Biochemist: A tryptophan on one of the target's helices has binder side chains gathered all around it. The target is an AraC family transcriptional regulator from Paenibacillus, possibly just one domain of it, and the binder is a 65-residue minibinder.

Target: MMSDHVQQLPNYRIAYLRKTGPYGLSNYEVMTALKAWAKRNNLLTASTVLLGISLDNPQYVSPKECRYDASIVIDEHFTMNTEDTIEERMLLGGTYFVHCVKHTPEHIQQAWNNMMSMIDHEGLVIDHKPIIERYIGIMNDESYCEICVPIIQ

Starting binder: MRRRRMTVKEFLVWFLMVGAGMFGASPEIIRIFLKFLDQLEESGANSEVQRQFRQQLEDRLKELE

The predicted pose of the binder on its target:
Amino acid sequence: MMSDHVQQLPNYRIAYLRKTGPYGLSNYEVMTALKAWAKRNNLLTASTVLLGISLDNPQYVSPKECRYDASIVIDEHFTMNTEDTIEERMLLGGTYFVHCVKHTPEHIQQAWNNMMSMIDHEGLVIDHKPIIERYIGIMNDESYCEICVPIIQ
Amino acid sequence: MRRRRMTVKEFLVWFLMVGAGMFGASPEIIRIFLKFLDQLEESGANSEVQRQFRQQLEDRLKELE
Repeated sequence: MMSDHVQQLPNYRIAYLRKTGPYGLSNYEVMTALKAWAKRNNLLTASTVLLGISLDNPQYVSPKECRYDASIVIDEHFTMNTEDTIEERMLLGGTYFVHCVKHTPEHIQQAWNNMMSMIDHEGLVIDHKPIIERYIGIMNDESYCEICVPIIQ
Repeated sequence: MRRRRMTVKEFLVWFLMVGAGMFGASPEIIRIFLKFLDQLEESGANSEVQRQFRQQLEDRLKELE
């Protein structure tokens, strides 16, 4: 149970759209905009990986200044066609506690309960790195995503 | 040394805000996140960030209904 949720995430090359402002419902909107861009660039395939990257903890950073990167993983052969708002960077990997959540009310409630229990019960030390939303197989899977919480081993 | 360990409470609000962005804003989902905020308040956690996030959810729910 416990250690089989710990993963080493790889380094990712990403194309991303950054929103600055309070986290929450607006993050969904910026991810939708990123996906529209990715569709125009023929990047949505069976192997697509999307990442939502919450760079700042609102307990330490004013909500108005919190940064969210709505991102798609690109390979090294992809050449960026310049748009004013889409940028490119490397996201370094590392050690994460990963929890898979399906998009149903029941699974969301269960994920909340499990996360609270697992963090406290496992003695995990949460790192000060971004929380990552990871979406793999979005063209072929049921509606679910992975919440990746950075931890210190 | 200036940076201390993040407490579970400090983390959970951030985690909830991420979750709200992941799952969208149907009235049913919004009510679930409001319930999570209630649970945090019952445990003694109450911050300006929590109040602002609750307001965001309540405003969206009012728009949808």

Structural biologist: That is the target's W112. The binder's first helix lies between it and the neighboring strands and loops, with the second and third helices on the flanks. All structures and outcomes here are computed, with no experiment behind them.

Biochemist: In which direction does E28D push predicted binding?

Structural biologist: Nowhere; it stays put. E28, in the binder's second helix, rests against the target's P105. Aspartate keeps the charge but is a carbon shorter and only grazes the proline, apparently at little cost. The starting design remains the current lead.

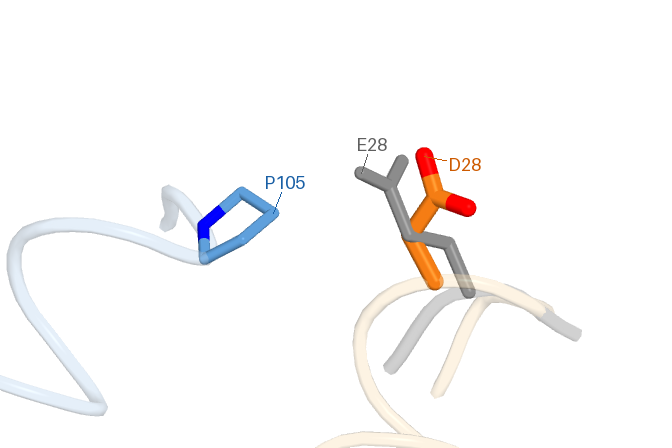
E28D beside the target's P105, with the old side chain gray, the new one orange and target residues blue. Throughout, dashed lines are the polar contacts of just the one model drawn; the text goes by what most predictions agree on, which may be fewer bonds.

Biochemist: True or false: M6G strengthens predicted binding.

Structural biologist: False; it is essentially unchanged. M6, in the binder's opening loop, lies against the target's I126 and H128, and glycine gives up both. Binder L12 meanwhile reaches target M115 and I119, which may compensate. The methionine stays.

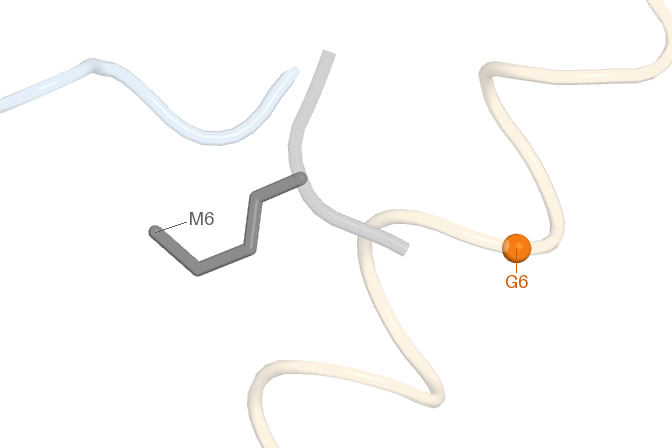
M6G, with the old binder laid onto the new pose and no target residue near enough to draw.

Biochemist: Would the M22F candidate bind more weakly than the current lead, or more strongly?

Structural biologist: More weakly, the predictions say, so it is dropped. M22, in the first helix, fits against the target's strand residues E133, C145 and I147. Phenylalanine keeps C145 but trades the others for H103 and Y135, and binder F23 loses C145. The rigid ring probably fits poorly and crowds its neighbor.

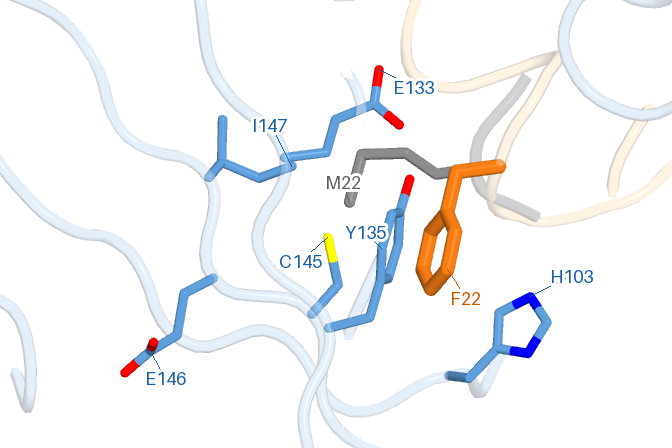
M22F among the target's H103, E133, Y135, C145 and I147.

Biochemist: Is the binder predicted to bind better with L16E?

Structural biologist: No, worse, and leucine stays. Both side chains reach from the first helix to the target's W112, but glutamate brings a charge into hydrophobic surroundings, where shedding water is likely costly. Nearby, binder F15 loses target M115 and binder V18 loses target I131.

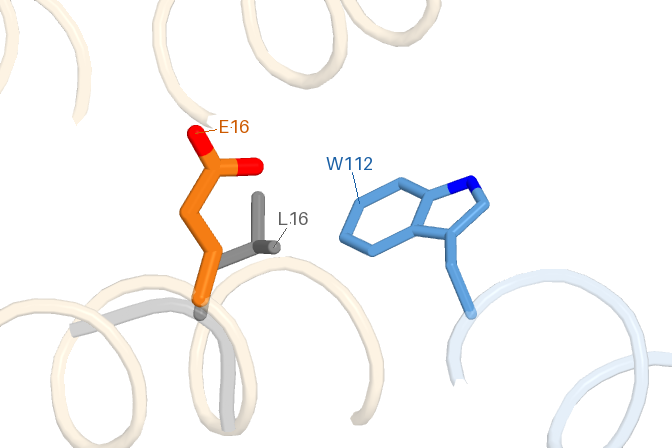
L16E next to the target's W112.

Biochemist: How does A25D alter the interaction?

Structural biologist: It is predicted to enhance it, making this the current lead. The position is in the loop after the first helix, and alanine and aspartate both touch the target's L25. A backbone hydrogen bond appears between binder G21 and target Y28, while the salt bridge from binder R60 to target E29 disappears. Aspartate often stabilizes turns and may settle this loop, though the contacts don't establish that.

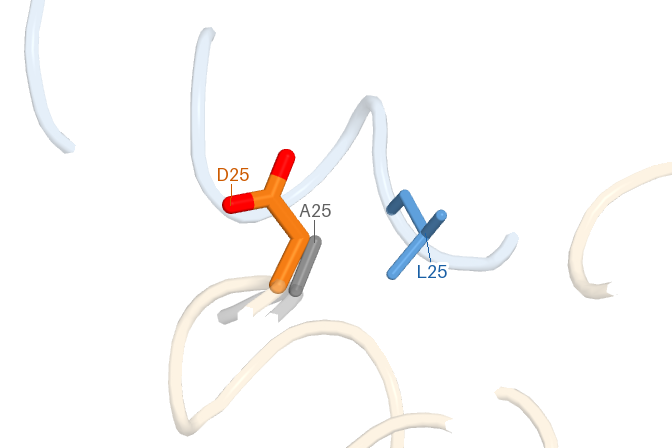
A25D beside the target's L25.

Biochemist: Is the I32V candidate worse at binding than the current lead?

Structural biologist: Yes, it is predicted to be worse, and is discarded. I32, in the second helix, sits on the target's P105. Valine still reaches it, but with one carbon fewer may fill the space less snugly. Farther away, binder F15 loses target V149 and binder G21 loses its hydrogen bond.

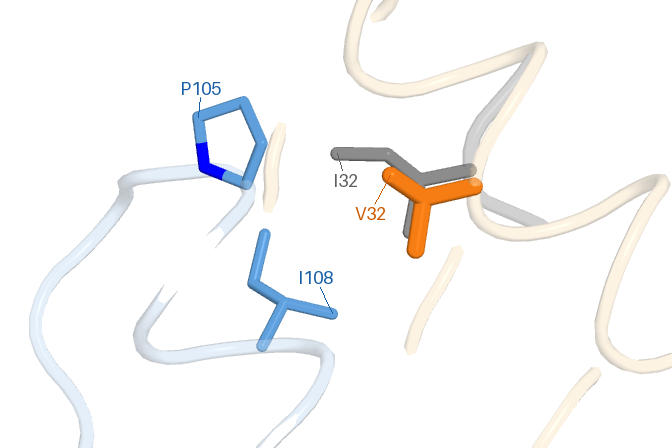
I32V near the target's P105 and I108.

Biochemist: Which way does F23Y move predicted binding?

Structural biologist: Sharply downward, so phenylalanine stays. F23 ends the first helix in a pocket formed by the target's V101, H103, I108 and C145. Tyrosine keeps those neighbors and even hydrogen-bonds to H103 through its backbone, although binder G21's bond to target Y28 goes. The contacts hardly explain so large a drop; I suspect the pocket offers the added hydroxyl neither room nor a partner.

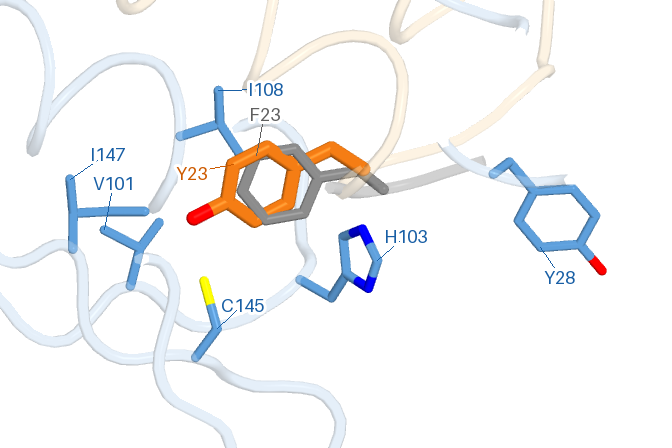
F23Y among the target's Y28, V101, H103, I108, C145 and I147.

Biochemist: True or false: G19L strengthens binding.

Structural biologist: True, predicted binding improves, and this becomes the current lead. G19 has no lasting target contact, and leucine only brushes the target's W112 and I147. Replacing glycine may steady the first helix, however, and the surroundings adjust: binder M22 meets target Y135, binder I29 meets target I108, and binder D25 leaves target L25 to hydrogen-bond with H103. G21's hydrogen bond vanishes here too, so it seems dispensable.

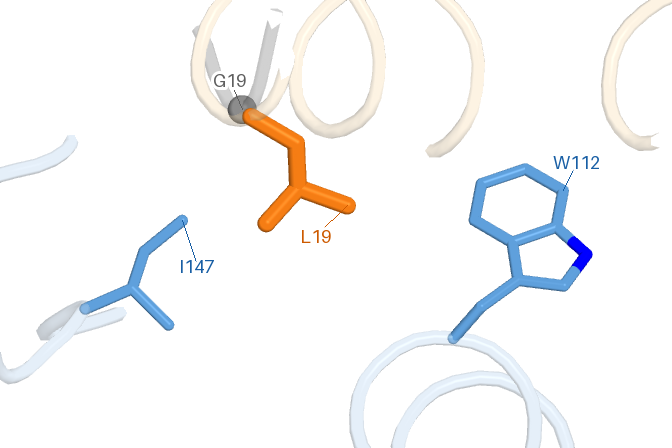
G19L near the target's W112 and I147.

Biochemist: Would L12M make binding weaker or stronger?

Structural biologist: Stronger, by prediction, so it joins A25D and G19L in the current lead. L12, in the first helix, contacts the target's W112 and M116. Methionine keeps both and adds M115, probably because its longer, unbranched chain can follow this hydrophobic surface. Binder V8 also gains target D120, while binder F36 loses target I108.

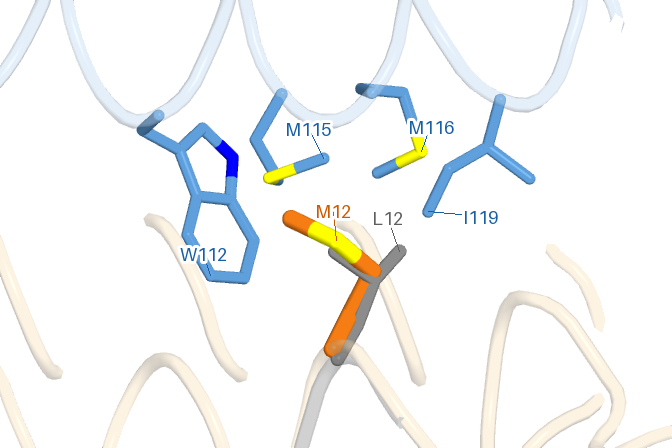
L12M against the target's W112, M115, M116 and I119.

Biochemist: Does the binder do better with R5P?

Structural biologist: No, predicted binding is about the same, and arginine stays. Both residues lean on the target's V125 from the opening loop, suggesting that this contact needs no positive charge. Binder E10 trades its packing against target Q59 for a backbone hydrogen bond with N57.

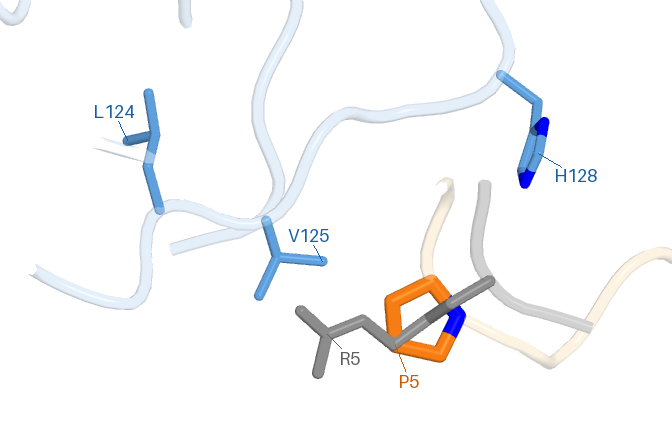
R5P near the target's L124, V125 and H128.

Biochemist: What does F36Q do to the interaction?

Structural biologist: The modelled interaction is diminished, so the change is left behind. From the second helix, F36 covers the target's Q109 and W112. Glutamine holds only W112, and its polar amide is probably a poor cover for the tryptophan ring. Contacts also shift elsewhere, with binder W14 losing target P130.

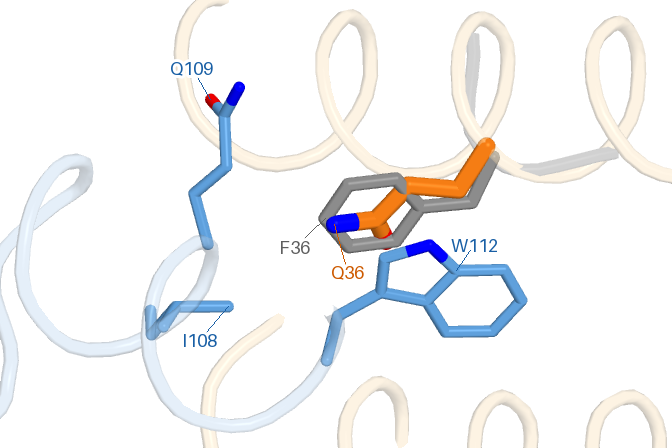
F36Q beside the target's I108, Q109 and W112.

Biochemist: Is the F36M candidate worse than the current lead?

Structural biologist: No, it is equivalent in predicted binding, and the current lead stands. Methionine retains phenylalanine's contacts with the target's Q109 and W112 and adds I108. Set beside glutamine, this suggests that the position needs nonpolar bulk but can do without a ring.

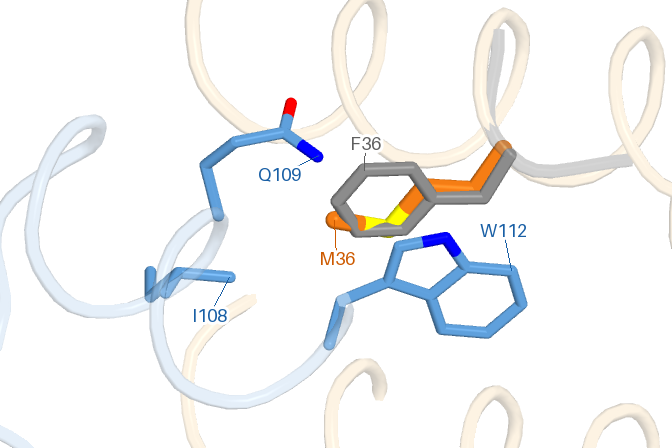
F36M beside the target's I108, Q109 and W112.

Biochemist: Where does R60V send predicted binding?

Structural biologist: Neither up nor down, so it isn't adopted. R60, in the binder's third helix, touches the target's L25, and valine does likewise. The arginine's salt bridge is already absent from the current lead, so a small hydrophobic group apparently serves equally well.

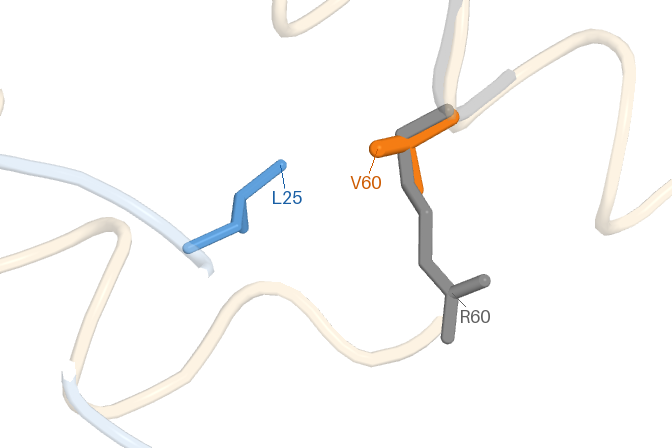
R60V next to the target's L25.

Biochemist: True or false: E28D, now made in the current lead, strengthens binding.

Structural biologist: False; predicted binding is again essentially unchanged, and glutamate stays. This time the shorter side chain leaves the target's P105 without finding another stable partner. That reinforces the impression that this contact contributes little.

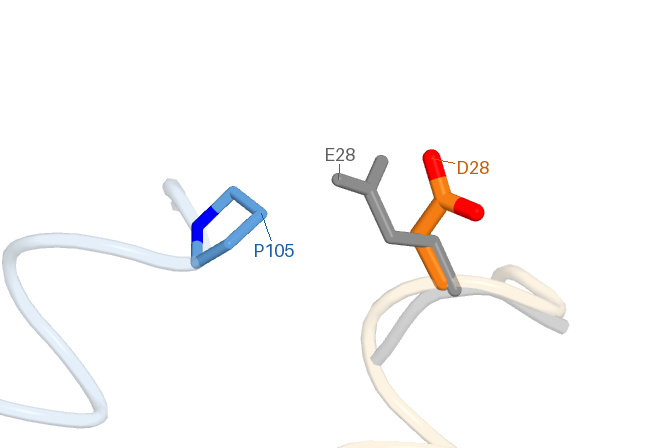
E28D in the current lead, near the target's P105.

Biochemist: Would the F11A candidate bind more weakly or more strongly?

Structural biologist: Probably neither; the predictions are roughly equal. F11, in the first helix, nestles among the target's M115, I119, I126, I131 and V149, whereas alanine merely skims M115, I119 and I126. Binder F15 gains target A111 and binder V18 gains target I147, but the contacts don't really explain why losing the ring is tolerated. Phenylalanine is retained.

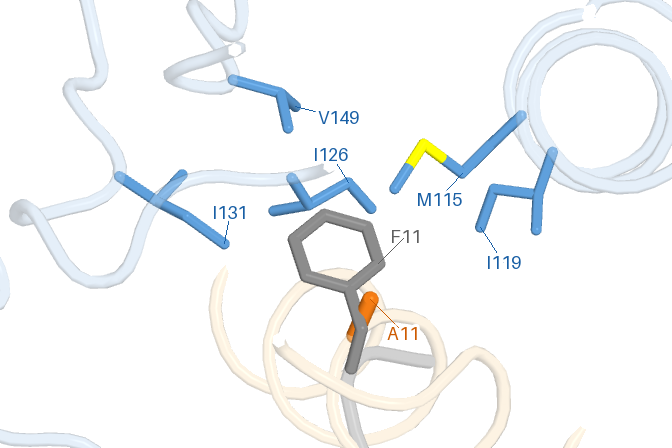
F11A amid the target's M115, I119, I126, I131 and V149.

Biochemist: Does F15M give better binding?

Structural biologist: No, worse in the predictions, so it is set aside. F15, in the middle of the first helix, spans the target's W112, M115, I147 and V149. Methionine keeps M115 and I147 and picks up I131, but loses W112 and V149. The broad ring seems better suited to bridging the target's helix and strands.

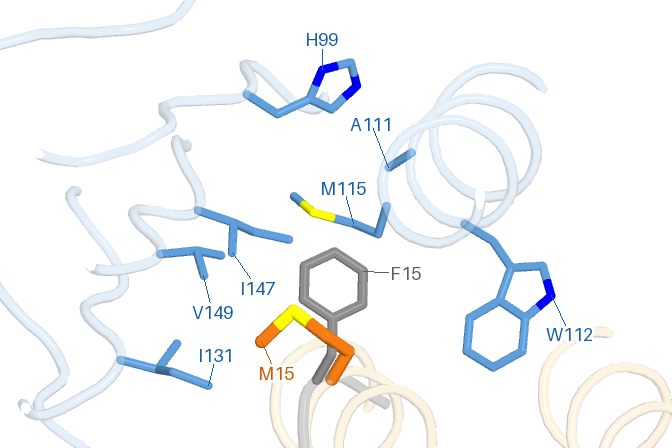
F15M among the target's W112, M115, I131, I147 and V149.

Biochemist: How does M22I affect the interaction?

Structural biologist: It leaves predicted binding unaltered, and methionine stays. Isoleucine keeps the target's E133 and I147 and swaps Y135 for C145, while binder F15 and L19 lose I147. Given the phenylalanine result, this spot seems to accept a medium-sized aliphatic chain more readily than a ring.

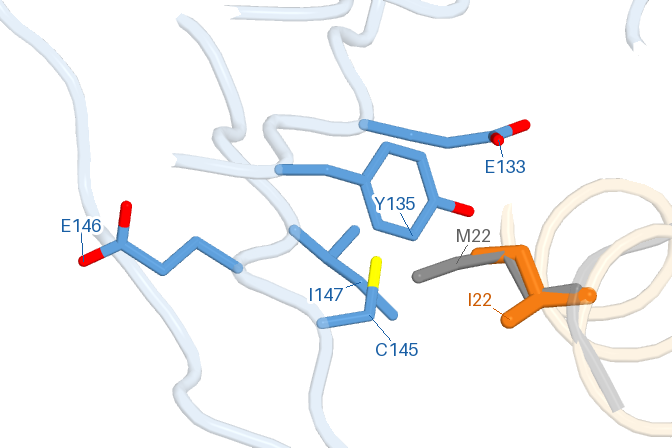
M22I among the target's E133, Y135, C145 and I147.

Biochemist: Is R4E worse for binding than the current lead?

Structural biologist: No, the two are predicted to be equivalent, and arginine is kept. R4, in the opening loop, lies against the target's Y60 and hydrogen-bonds to it. Glutamate loses Y60 but preserves the backbone hydrogen bond to target H128. Since even reversing the charge is tolerated, the side chain probably matters little.

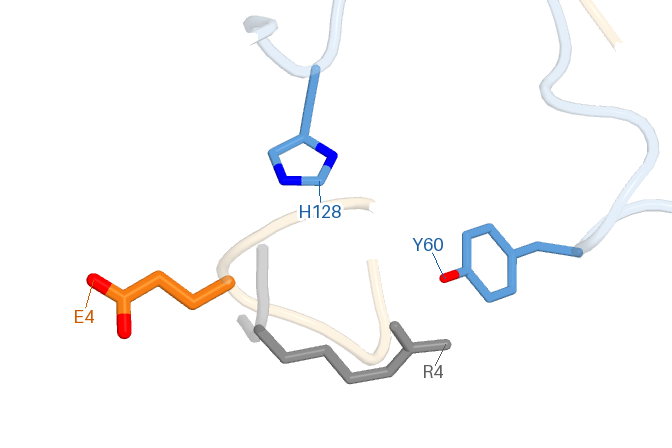
R4E near the target's Y60 and H128.

Biochemist: In which direction does L19Y push binding?

Structural biologist: Predicted binding holds level, so leucine stays. In the current lead, L19 rests on the target's I147. Tyrosine reaches V101 and I108 instead and hydrogen-bonds to the I108 backbone, but binder D25 loses its bond to target H103. Gains and losses may cancel.

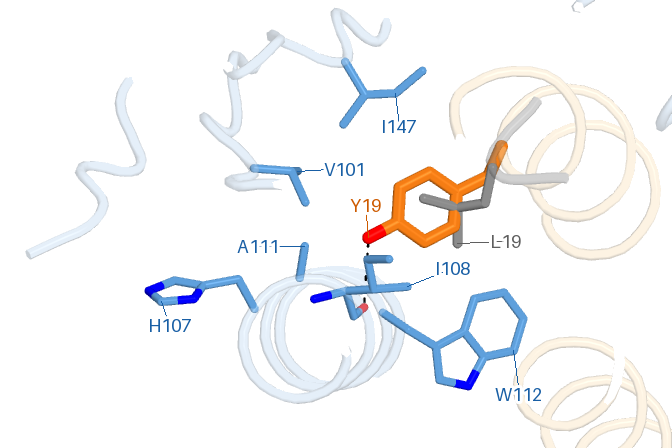
L19Y among the target's V101, I108, W112 and I147.

Biochemist: Which design comes out best overall?

Structural biologist: The one carrying L12M/G19L/A25D. It is predicted to bind far better than the start, and its modelled interface is confident.

Final binder: MRRRRMTVKEFMVWFLMVLAGMFGDSPEIIRIFLKFLDQLEESGANSEVQRQFRQQLEDRLKELE

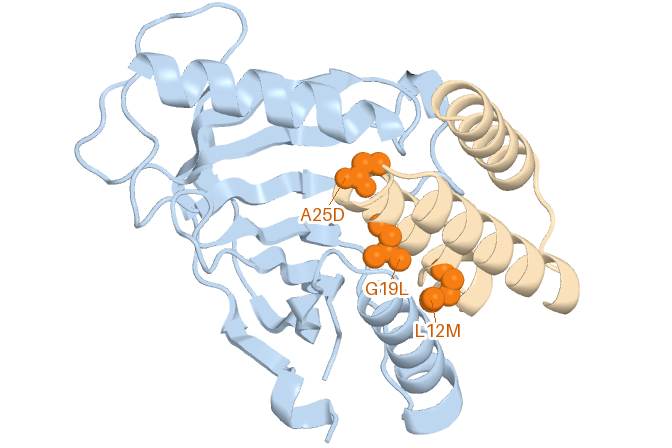
The final complex, target pale blue and binder pale orange, with side chains that differ from the start as orange spheres.

Biochemist: So what does this target want from a binder?

Structural biologist: The predictions favor hydrophobic cover around the target's W112 and the adjoining strands. On the binder, that means methionine at 12, phenylalanine at 15, leucine at 16, and phenylalanine or methionine at 36. They also favor phenylalanine at 23, in the pocket by target V101 and I108, and isoleucine at 32, against target P105. Position 22 takes methionine or isoleucine, 19 does better with leucine or tyrosine than glycine, and 25 prefers aspartate to alanine. Binder W14 makes broad contact too, but its importance is untested.

Positions 4, 5, 6, 28, 60 and, surprisingly, 11 each tolerate the changes tried. The predictions argue against glutamate at 16, glutamine at 36, phenylalanine at 22, methionine at 15, valine at 32 and, above all, tyrosine at 23.